# Notebook: a minibinder for a leucine-rich repeat domain from Hibiscus trionum

## The starting point

The target is a leucine-rich repeat-containing N-terminal plant-type domain protein from Hibiscus trionum; the sequence used may be one domain of it. Leucine-rich repeats commonly serve as protein-recognition surfaces.

Target sequence: MANIFLNSALLVIIHFSVSTFSVKSTTILTDQLALLAFKDNIIHDSENVLTTNWSASFPVCNWFGVSCGSKHRRVAALNLTGLQLVGTLPPHLGNLSFLSLLSVRYNRFHGRLKIDKD

The starting binder is a 66-residue minibinder.

Starting design: SIAEKLKIIIDDDEDNGLLEKSDDEALDVLKDLFGIDPDDPNVIPDSIEKDPETGQVVFRLSFLDD

Here is the predicted structure of the unmutated complex.
């Protein structure tokens, strides 16, 4: 009797905990995937900073230029100042749901839509 | 639908001309750079701050989530 009741309560707790962890865990993976998609849109990375440092083998919160929030542990800031990157800024950055700061100073990012105006 | 806020810091240059443009035109340049639909009603410009001495332009945007 007691073992049966304990097992049932444990199963409910595990199910509830897994559901909440799954939501939180998938969100940092979503951040990683968005940054990797951004990296794929860089035409030139002259110092190979993103090329070598932004790897799925390392925690995304430790990537160069990436800062995570202290409470939510999600990507909160992306500071790419002074990397002389060349490319476009793809919409995948919009998948960074907690991103509150993006600095692209001292780079060469350009828009892709000049064709329609000419 | 919780609005997300984003601060974007970028430099004026000869290609983008952000300092010389109106706020509406500067926002259009930014949307083109990020591949954002210019007609997206969910992108709200909260402020655009331009510093002619440094060339720094700061966009503060809200993204509405339906």
């Amino acid at each position: 009797m007691a073992n049966i009741f304990l097992n049932s309560a444990l199963l409910v707790i595990i199910h509830f905990s897994v559901s909440t962890f799954s939501v939180k865990s998938t969100t940092i993976l979503t951040d990683q995937l968005a940054l990797l998609a951004f990296k794929d849109n860089i035409i030139h990375d002259s110092e190979n900073v993103l090329t070598t440092n932004w790897s799925a083998s390392f925690p995304v919160c430790n990537w160069f230029g990436v800062s995570c929030g202290s409470k939510h542990r999600r990507v909160a800031a992306l500071n790419l100042t002074g990397l002389q990157l060349v490319g476009t800024l793809p919409p995948h950055l919009g998948n960074l749901s907690f991103l509150s700061l993006l600095s692209v100073r001292y780079n060469r990012f350009h828009g892709r839509l000049k064709i329609d105006k000419d | 639908s919780i609005a997300e806020k984003l601060k974007i810091i970028i430099d004026d240059d000869e290609d983008n001309g952000l300092l010389e443009k109106s706020d509406d035109e500067a926002l259009d340049v930014l949307k083109d750079l990020f591949g954002i639909d210019p007609d997206d009603p969910n992108v709200i410009p909260d402020s655009i701050e331009k510093d002619p001495e440094t060339g720094q332009v700061v966009f503060r945007l809200s993204f509405l989530d339906d």

None of the binders described here was made or tested in a laboratory: structures and effects on binding alike are computed predictions.

In the starting model, the binder's first strand lay along the target's short strand, Leu101 to Ser103. Binder Lys7 and Ile9 made backbone-to-backbone hydrogen bonds there, Lys7 with target Ser100 and Leu102, Ile9 with Leu102 and Val104. Side chains filled in around them: binder Leu6 against Leu99, Ser100 and Leu101; Ile9 against Leu101, Ser103 and Arg105; Ile10 against Val104. Binder Asp11 formed a salt bridge with target Arg105, and its side chain hydrogen-bonded to the backbone of Tyr106. From the binder's first helix, Leu33 met target His110 and Phe34 met Leu89 and Leu102. Gln56, on the third strand, rested on Arg105.

This design was the first reference. Each trial below started from the reference of the moment, which changed only when a variant was predicted to bind better.

## Trial 1: Lys5→Arg

Binder Lys5, on the first strand, only grazed target Leu99 and Ser100. The swap kept its positive charge and changed the shape of its tip.

With Lys5→Arg in place, the binder was predicted to bind the target about as before, and the reference stayed put. Arg5 grazed the same two residues. Like charge in a marginal position probably left little to gain or lose.

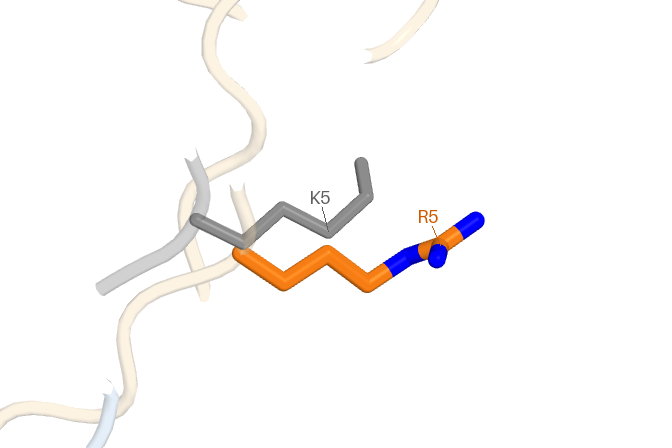
Close-up of Lys5→Arg, old side chain gray and new one orange; no target residue, which would be blue, is close enough to be drawn. Only one of the repeated predictions is pictured each time, with dashes for its possible hydrogen bonds; a bond that most other predictions lack is treated as absent in the text.

## Trial 2: Gln56→Glu

Binder Gln56 lay against target Arg105 without a charge of its own. The swap put a negative charge there at nearly the same size.

Predicted engagement of the target by the Gln56→Glu variant intensified, and it became the reference. Glu56 kept the contact and added a salt bridge with Arg105; elsewhere, binder Leu33 gained target Leu89. The likely reason is the pairing of opposite charges.

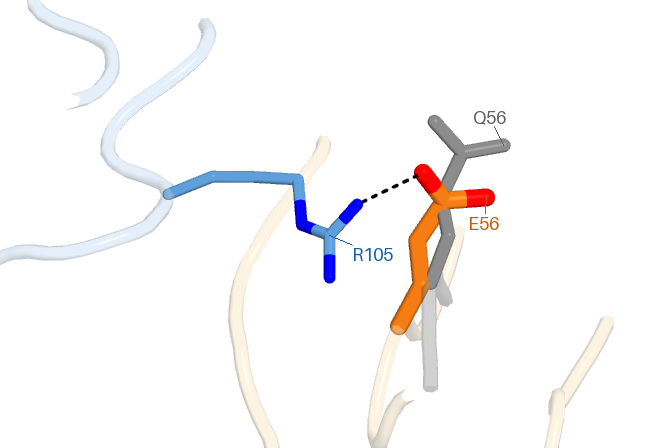
Close-up of Gln56→Glu, with target Arg105.

## Trial 3: Pro45→Ala

Binder Pro45, on the second strand, had no steady contact with the target. The swap removed its ring and left a small side chain.

Computed for Pro45→Ala: tighter predicted binding to the target. The swap was carried forward. Ala45 did not touch the target either, so the contacts do not explain the gain.

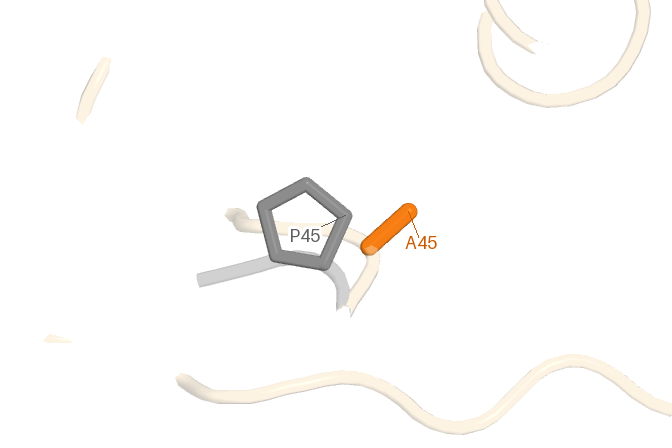
Close-up of Pro45→Ala; no target residue is close enough to be drawn.

## Trial 4: Phe34→Tyr

Binder Phe34, on the first helix, now sat among target Leu89, Leu93 and Leu102. The swap kept the aromatic ring and added a hydroxyl.

The Phe34→Tyr variant was built from the reference. Toward the target, it was predicted to be the weaker binder, and it was set aside. Tyr34 held on to Leu93 and Leu102 but lost Leu89. A polar hydroxyl is probably a poor match for a pocket of leucines.

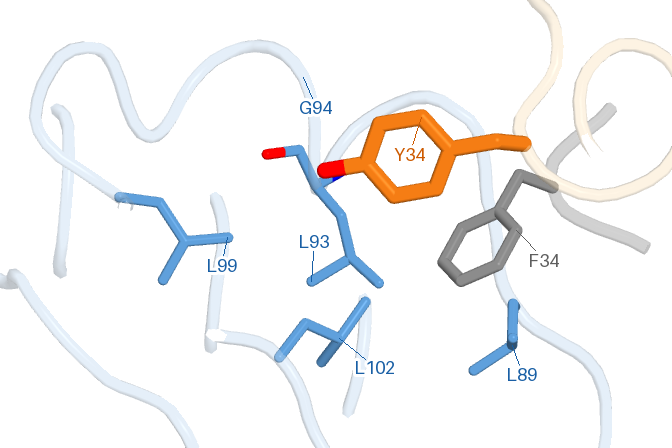
Close-up of Phe34→Tyr, with target Leu89, Leu93, Gly94, Leu99 and Leu102.

## Trial 5: Ile10→Tyr

Binder Ile10, on the first strand, pressed against target Val104. The swap replaced a compact aliphatic side chain with a large aromatic one.

Next to the reference, the Ile10→Tyr variant was predicted to bind the target far worse, and it was dropped. The model gave no placement reliable enough to read new contacts from. Tyrosine's bulk may simply be too much beside Val104.

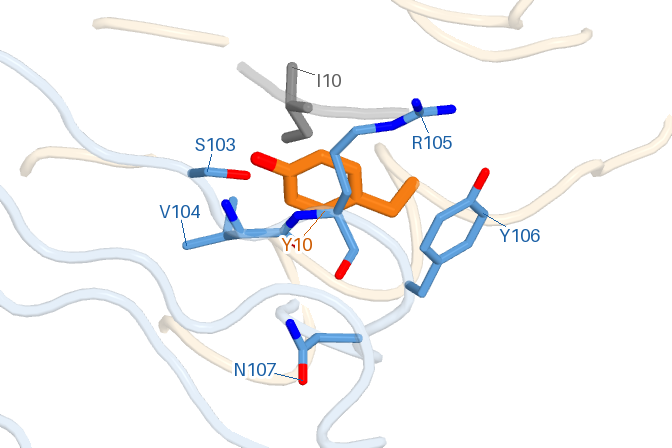
Close-up of Ile10→Tyr, the variant laid onto the earlier design's pose, with target Ser103, Val104, Arg105, Tyr106 and Asn107.

## Trial 6: Asp11→Ile

Binder Asp11 touched target Arg105 and Tyr106, with a salt bridge to the arginine and a side-chain hydrogen bond to the tyrosine's backbone. The swap exchanged the acid for a greasy side chain.

With Asp11→Ile in place, the binder was predicted to bind the target much more loosely, and the reference held. The variant's position was too uncertain to list contacts. Isoleucine can supply neither the charge nor the hydrogen bond, which probably accounts for the loss.

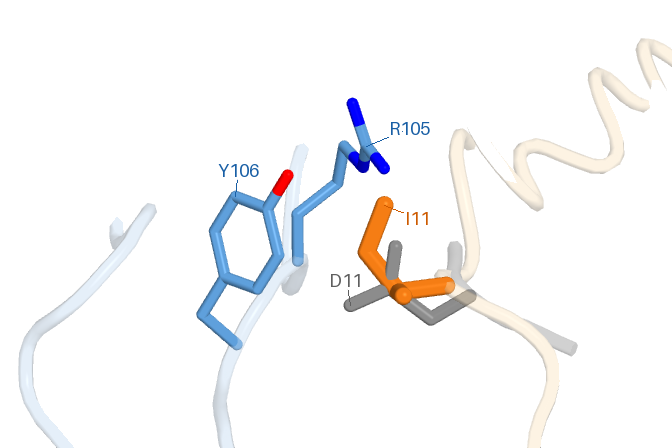
Close-up of Asp11→Ile, the variant laid onto the earlier design's pose, with target Arg105 and Tyr106.

## Trial 7: Lys5→Arg / Ile10→Val

Two first-strand swaps were made together. Binder Lys5 still grazed target Leu99 and Ser100, and Ile10 still pressed on Val104. Valine is one carbon smaller than isoleucine.

Predicted engagement of the target by the Lys5→Arg / Ile10→Val variant intensified, and both swaps were carried forward. Arg5 and Val10 kept their predecessors' contacts. Elsewhere, binder Leu33 gained target Phe109, while Ile8 lost Leu102. The slimmer side chain may fit better beside Val104, but this trial alone cannot divide the credit.

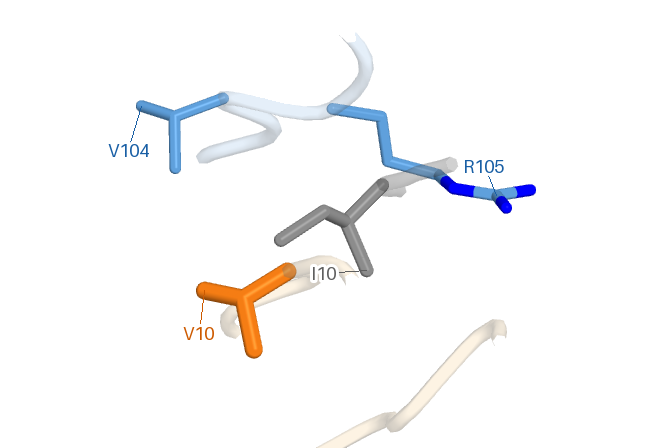
Close-up of Ile10→Val, with target Val104 and Arg105.

## Trial 8: Leu33→Phe / Asp65→Ile

Binder Leu33, on the first helix, nestled against target Leu89, Phe109 and His110. Asp65, in a loop near the chain's end, had no steady target contact. Phenylalanine brought a bulkier ring to the first site; isoleucine removed a charge from the second.

Computed for Leu33→Phe / Asp65→Ile: far weaker predicted binding to the target. The reference was kept. Phe33 met His110 and Gly111 but lost Leu89 and Phe109; Ile65 still touched nothing. The larger ring may not fit where leucine did, though the swaps were never separated.

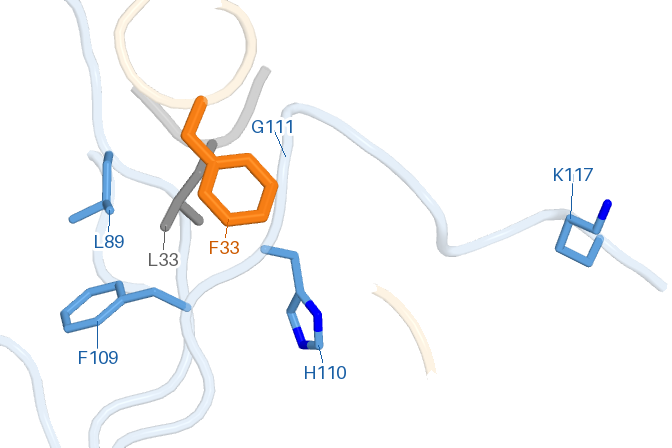
Close-up of Leu33→Phe, with target Leu89, Phe109, His110, Gly111 and Lys117.

## Trial 9: Leu6→Phe / Asp32→Leu

Binder Leu6, on the first strand, lay against target Leu99, Ser100 and Leu101. Asp32, on the first helix, lay against Leu113. One swap enlarged a greasy side chain; the other replaced an acid with one.

The Leu6→Phe / Asp32→Leu variant was built from the reference. Toward the target, it was predicted to be much the weaker binder, and neither swap was kept. No dependable pose emerged. Extra bulk at 6 or lost charge at 32 could each contribute; the pair leaves that open.

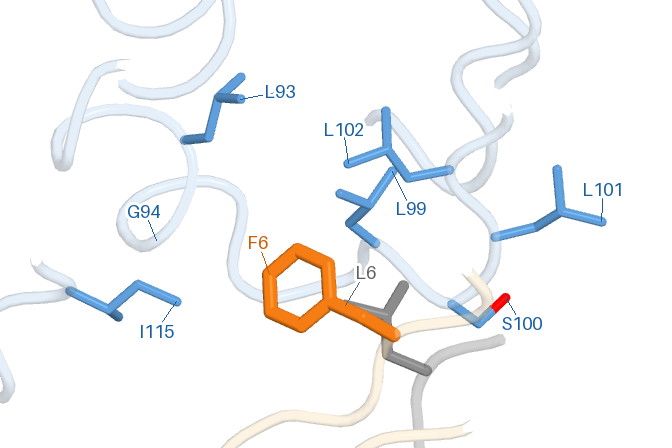
Close-up of Leu6→Phe, with target Leu93, Gly94, Leu99, Ser100, Leu101, Leu102 and Ile115.

## Trial 10: Leu6→Phe / Asp40→Phe

The same swap at binder Leu6, with its contacts to target Leu99, Ser100 and Leu101, was paired with one at Asp40, a loop residue without steady target contact. Both positions received a large aromatic ring.

Next to the reference, the Leu6→Phe / Asp40→Phe variant was predicted to bind the target far worse, and it was not adopted. Again the model could not place it reliably. Leu6→Phe was common to both failed pairs, which makes its bulk a suspect, not a proven cause.

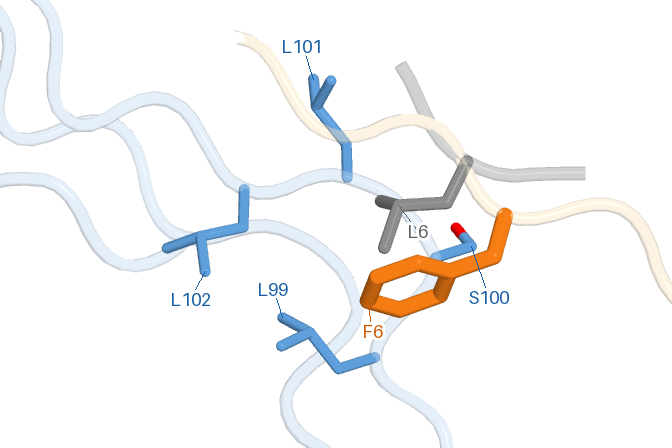
Close-up of Leu6→Phe, with target Leu99, Ser100, Leu101 and Leu102.

## Trial 11: Val10→Ile

This swap restored the original isoleucine at binder position 10, leaving Arg5 in place. Val10 rested on target Val104.

With Val10→Ile in place, the binder was predicted to bind the target much more loosely, so valine stayed. Ile10 still met Val104, but the pose shifted and binder Leu33 lost Phe109. One extra carbon may be enough to disturb the fit here, in line with the poor result for the much larger tyrosine.

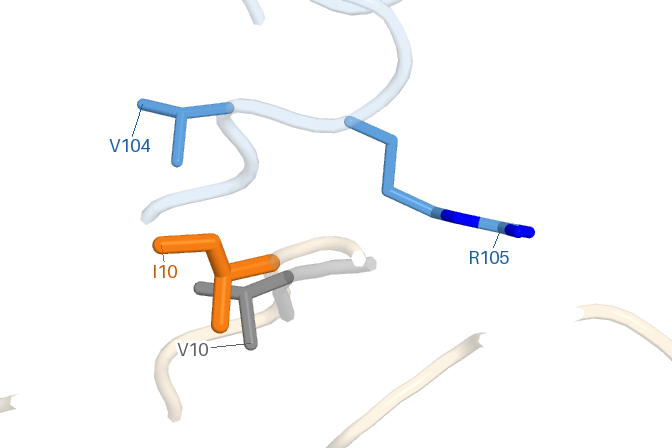
Close-up of Val10→Ile, with target Val104 and Arg105.

## Trial 12: Arg5→Ala / Ile9→Lys

Binder Arg5 grazed target Leu99 and Ser100. Ile9 touched Leu101, Ser103 and Arg105, besides its backbone hydrogen bonds with Leu102 and Val104. The swaps removed one positive charge and introduced another.

Predicted engagement of the target by the Arg5→Ala / Ile9→Lys variant waned severely, and the reference was unchanged. No new contacts could be read with confidence. A lysine close to target Arg105 would set like charges near each other, a plausible cause, though the two swaps remain entangled.

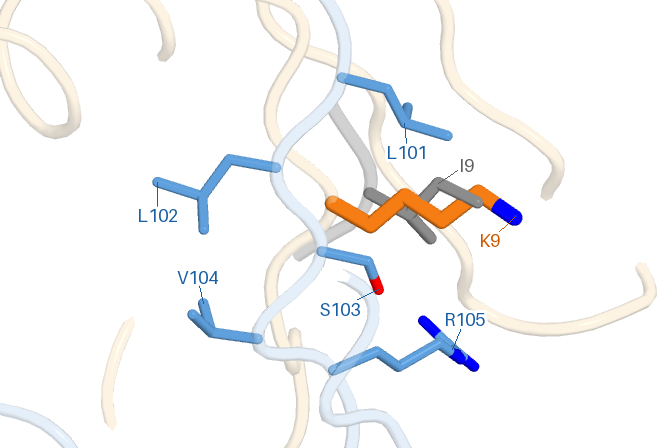
Close-up of Ile9→Lys, with target Leu101, Leu102, Ser103, Val104 and Arg105.

## Trial 13: Glu4→Leu

Binder Glu4, near the start of the first strand, had only a marginal contact with target Ser97. The swap made this side chain greasy.

Computed for Glu4→Leu: far weaker predicted binding to the target. Glu4 was retained. The model offered no trustworthy pose. Losing a polar side chain next to a serine may matter, but so faint an original contact hardly explains so large a drop.

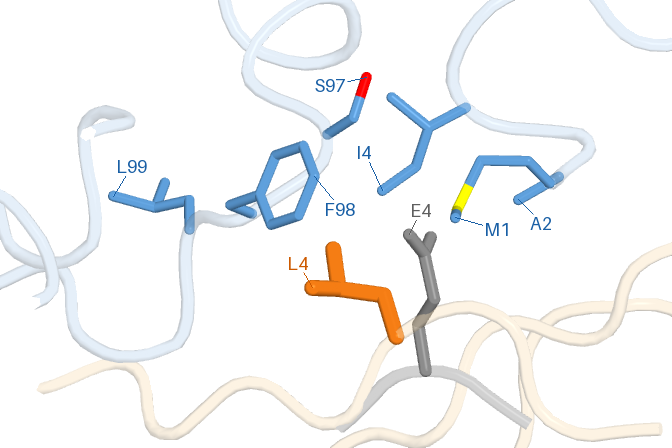
Close-up of Glu4→Leu, the variant laid onto the earlier design's pose, with target Met1, Ala2, Ile4, Ser97, Phe98 and Leu99.

## Trial 14: Asp11→His

Binder Asp11 still held its salt bridge with target Arg105 and its side-chain hydrogen bond to the backbone of Tyr106. Histidine is polar but carries no negative charge.

The Asp11→His variant was built from the reference. Toward the target, it was predicted to be much the weaker binder, and Asp11 remained. No reliable placement was available. Polarity alone was apparently no substitute for an acid facing Arg105.

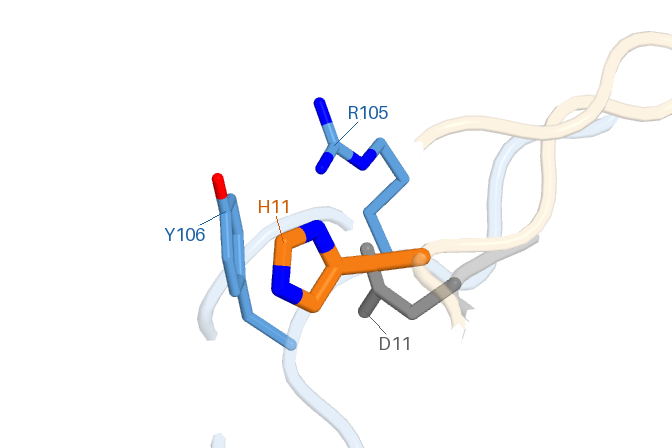
Close-up of Asp11→His, the variant laid onto the earlier design's pose, with target Arg105 and Tyr106.

## Trial 15: Asp32→Ile

Binder Asp32 was tried again, this time alone. It lay against target Leu113, between Arg112 and Lys114 in sequence. The swap replaced its charge with a branched greasy side chain.

Next to the reference, the Asp32→Ile variant was predicted to bind the target far worse, and it went no further. Ile32 had no steady target contact, and binder Leu33 lost Phe109. An acid probably suits this positively charged stretch better.

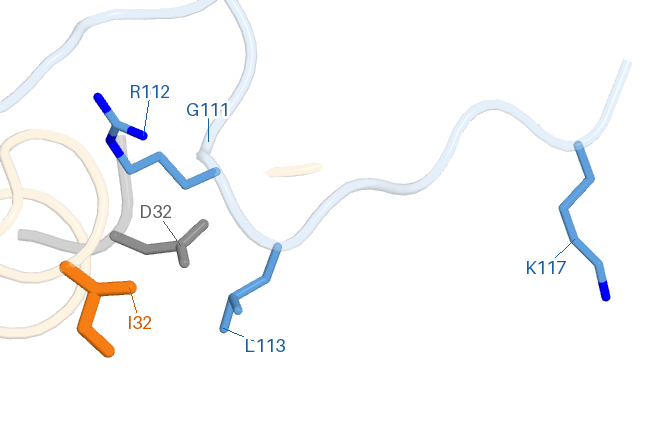
Close-up of Asp32→Ile, with target Gly111, Arg112, Leu113 and Lys117.

## Trial 16: Asp11→Gly

Binder Asp11, with the same salt bridge to target Arg105 and hydrogen bond to the Tyr106 backbone, was now cut back to glycine, which has no side chain to offer.

With Asp11→Gly in place, the binder was predicted to bind the target much more loosely, and the reference stood. Its pose was too unsure to interpret. As with isoleucine and histidine, the missing negative charge is the likeliest reason.

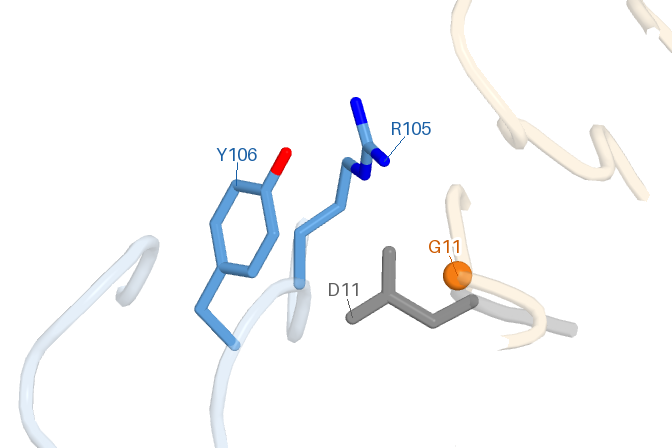
Close-up of Asp11→Gly, the variant laid onto the earlier design's pose, with target Arg105 and Tyr106.

## Trial 17: Glu4→Gln

Binder Glu4 still had just its marginal contact with target Ser97. Glutamine is nearly the same size and stays polar, but is neutral.

Predicted engagement of the target by the Glu4→Gln variant intensified, and it became the reference. The side chain of Gln4 hydrogen-bonded to the backbone of target Leu96 and Leu99 and settled against Ser97. A neutral amide probably suits these backbone groups better than a charged acid, and leucine could not make such bonds at all.

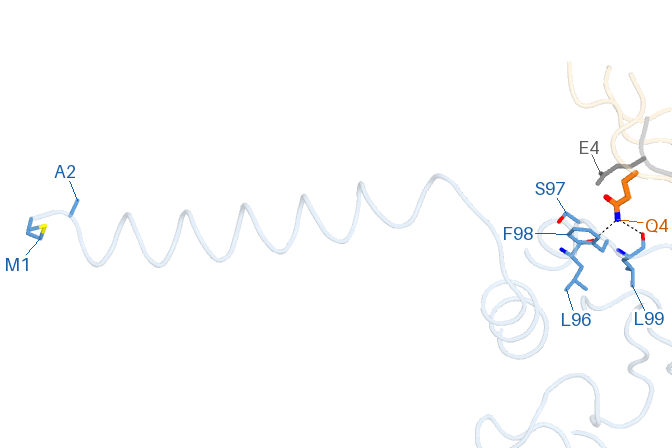
Close-up of Glu4→Gln, with target Met1, Ala2, Leu96, Ser97, Phe98 and Leu99.

## The final design

The last reference was the overall best, predicted to bind far better than the starting design. It carries Glu4→Gln, Lys5→Arg, Ile10→Val, Pro45→Ala and Gln56→Glu.

Final design: SIAQRLKIIVDDDEDNGLLEKSDDEALDVLKDLFGIDPDDPNVIADSIEKDPETGEVVFRLSFLDD

Its modelled interface is confident. The first strand keeps its backbone pairing, and binder Asp11 and Glu56 both form salt bridges with target Arg105, to which the backbone of Thr54 also hydrogen-bonds. Binder Asp15 forms a salt bridge with Lys114, and the side chain of Asp32 hydrogen-bonds to the backbone of Arg112 and Leu113.

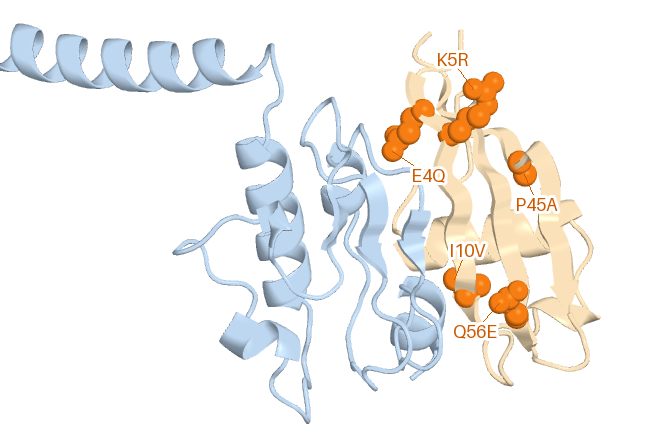
The whole final complex, target pale blue and binder pale orange, with the side chains that differ from the start as orange spheres.

## What this target wants from a binder

The predictions favor a first strand that pairs with target residues 100 to 104 and carries closely fitted side chains. Position 10 wants a small aliphatic one: valine was predicted to beat isoleucine, and tyrosine did badly. Leucine at 6 and isoleucine at 9 are the safer choices, although their replacements were tested only in pairs. Position 4 favors a neutral polar side chain that can reach the target's backbone; leucine is best avoided there.

Around target Arg105, the predictions favor acids. Asp11 looks essential, since isoleucine, histidine and glycine all cost heavily, and Glu56 improved on glutamine. Asp32 also appears worth keeping beside the Arg112 to Lys114 stretch.

On the helix, Phe34 suits the target's leucines better than tyrosine does. Leu33 is best left alone, though its larger replacement was tried only alongside another swap.

Position 5 tolerated either lysine or arginine, and the benefit of alanine at 45 is a prediction without a visible contact behind it. Overall, the things to avoid are added bulk along the strand, greasy side chains in place of acids, and positive charge near Arg105.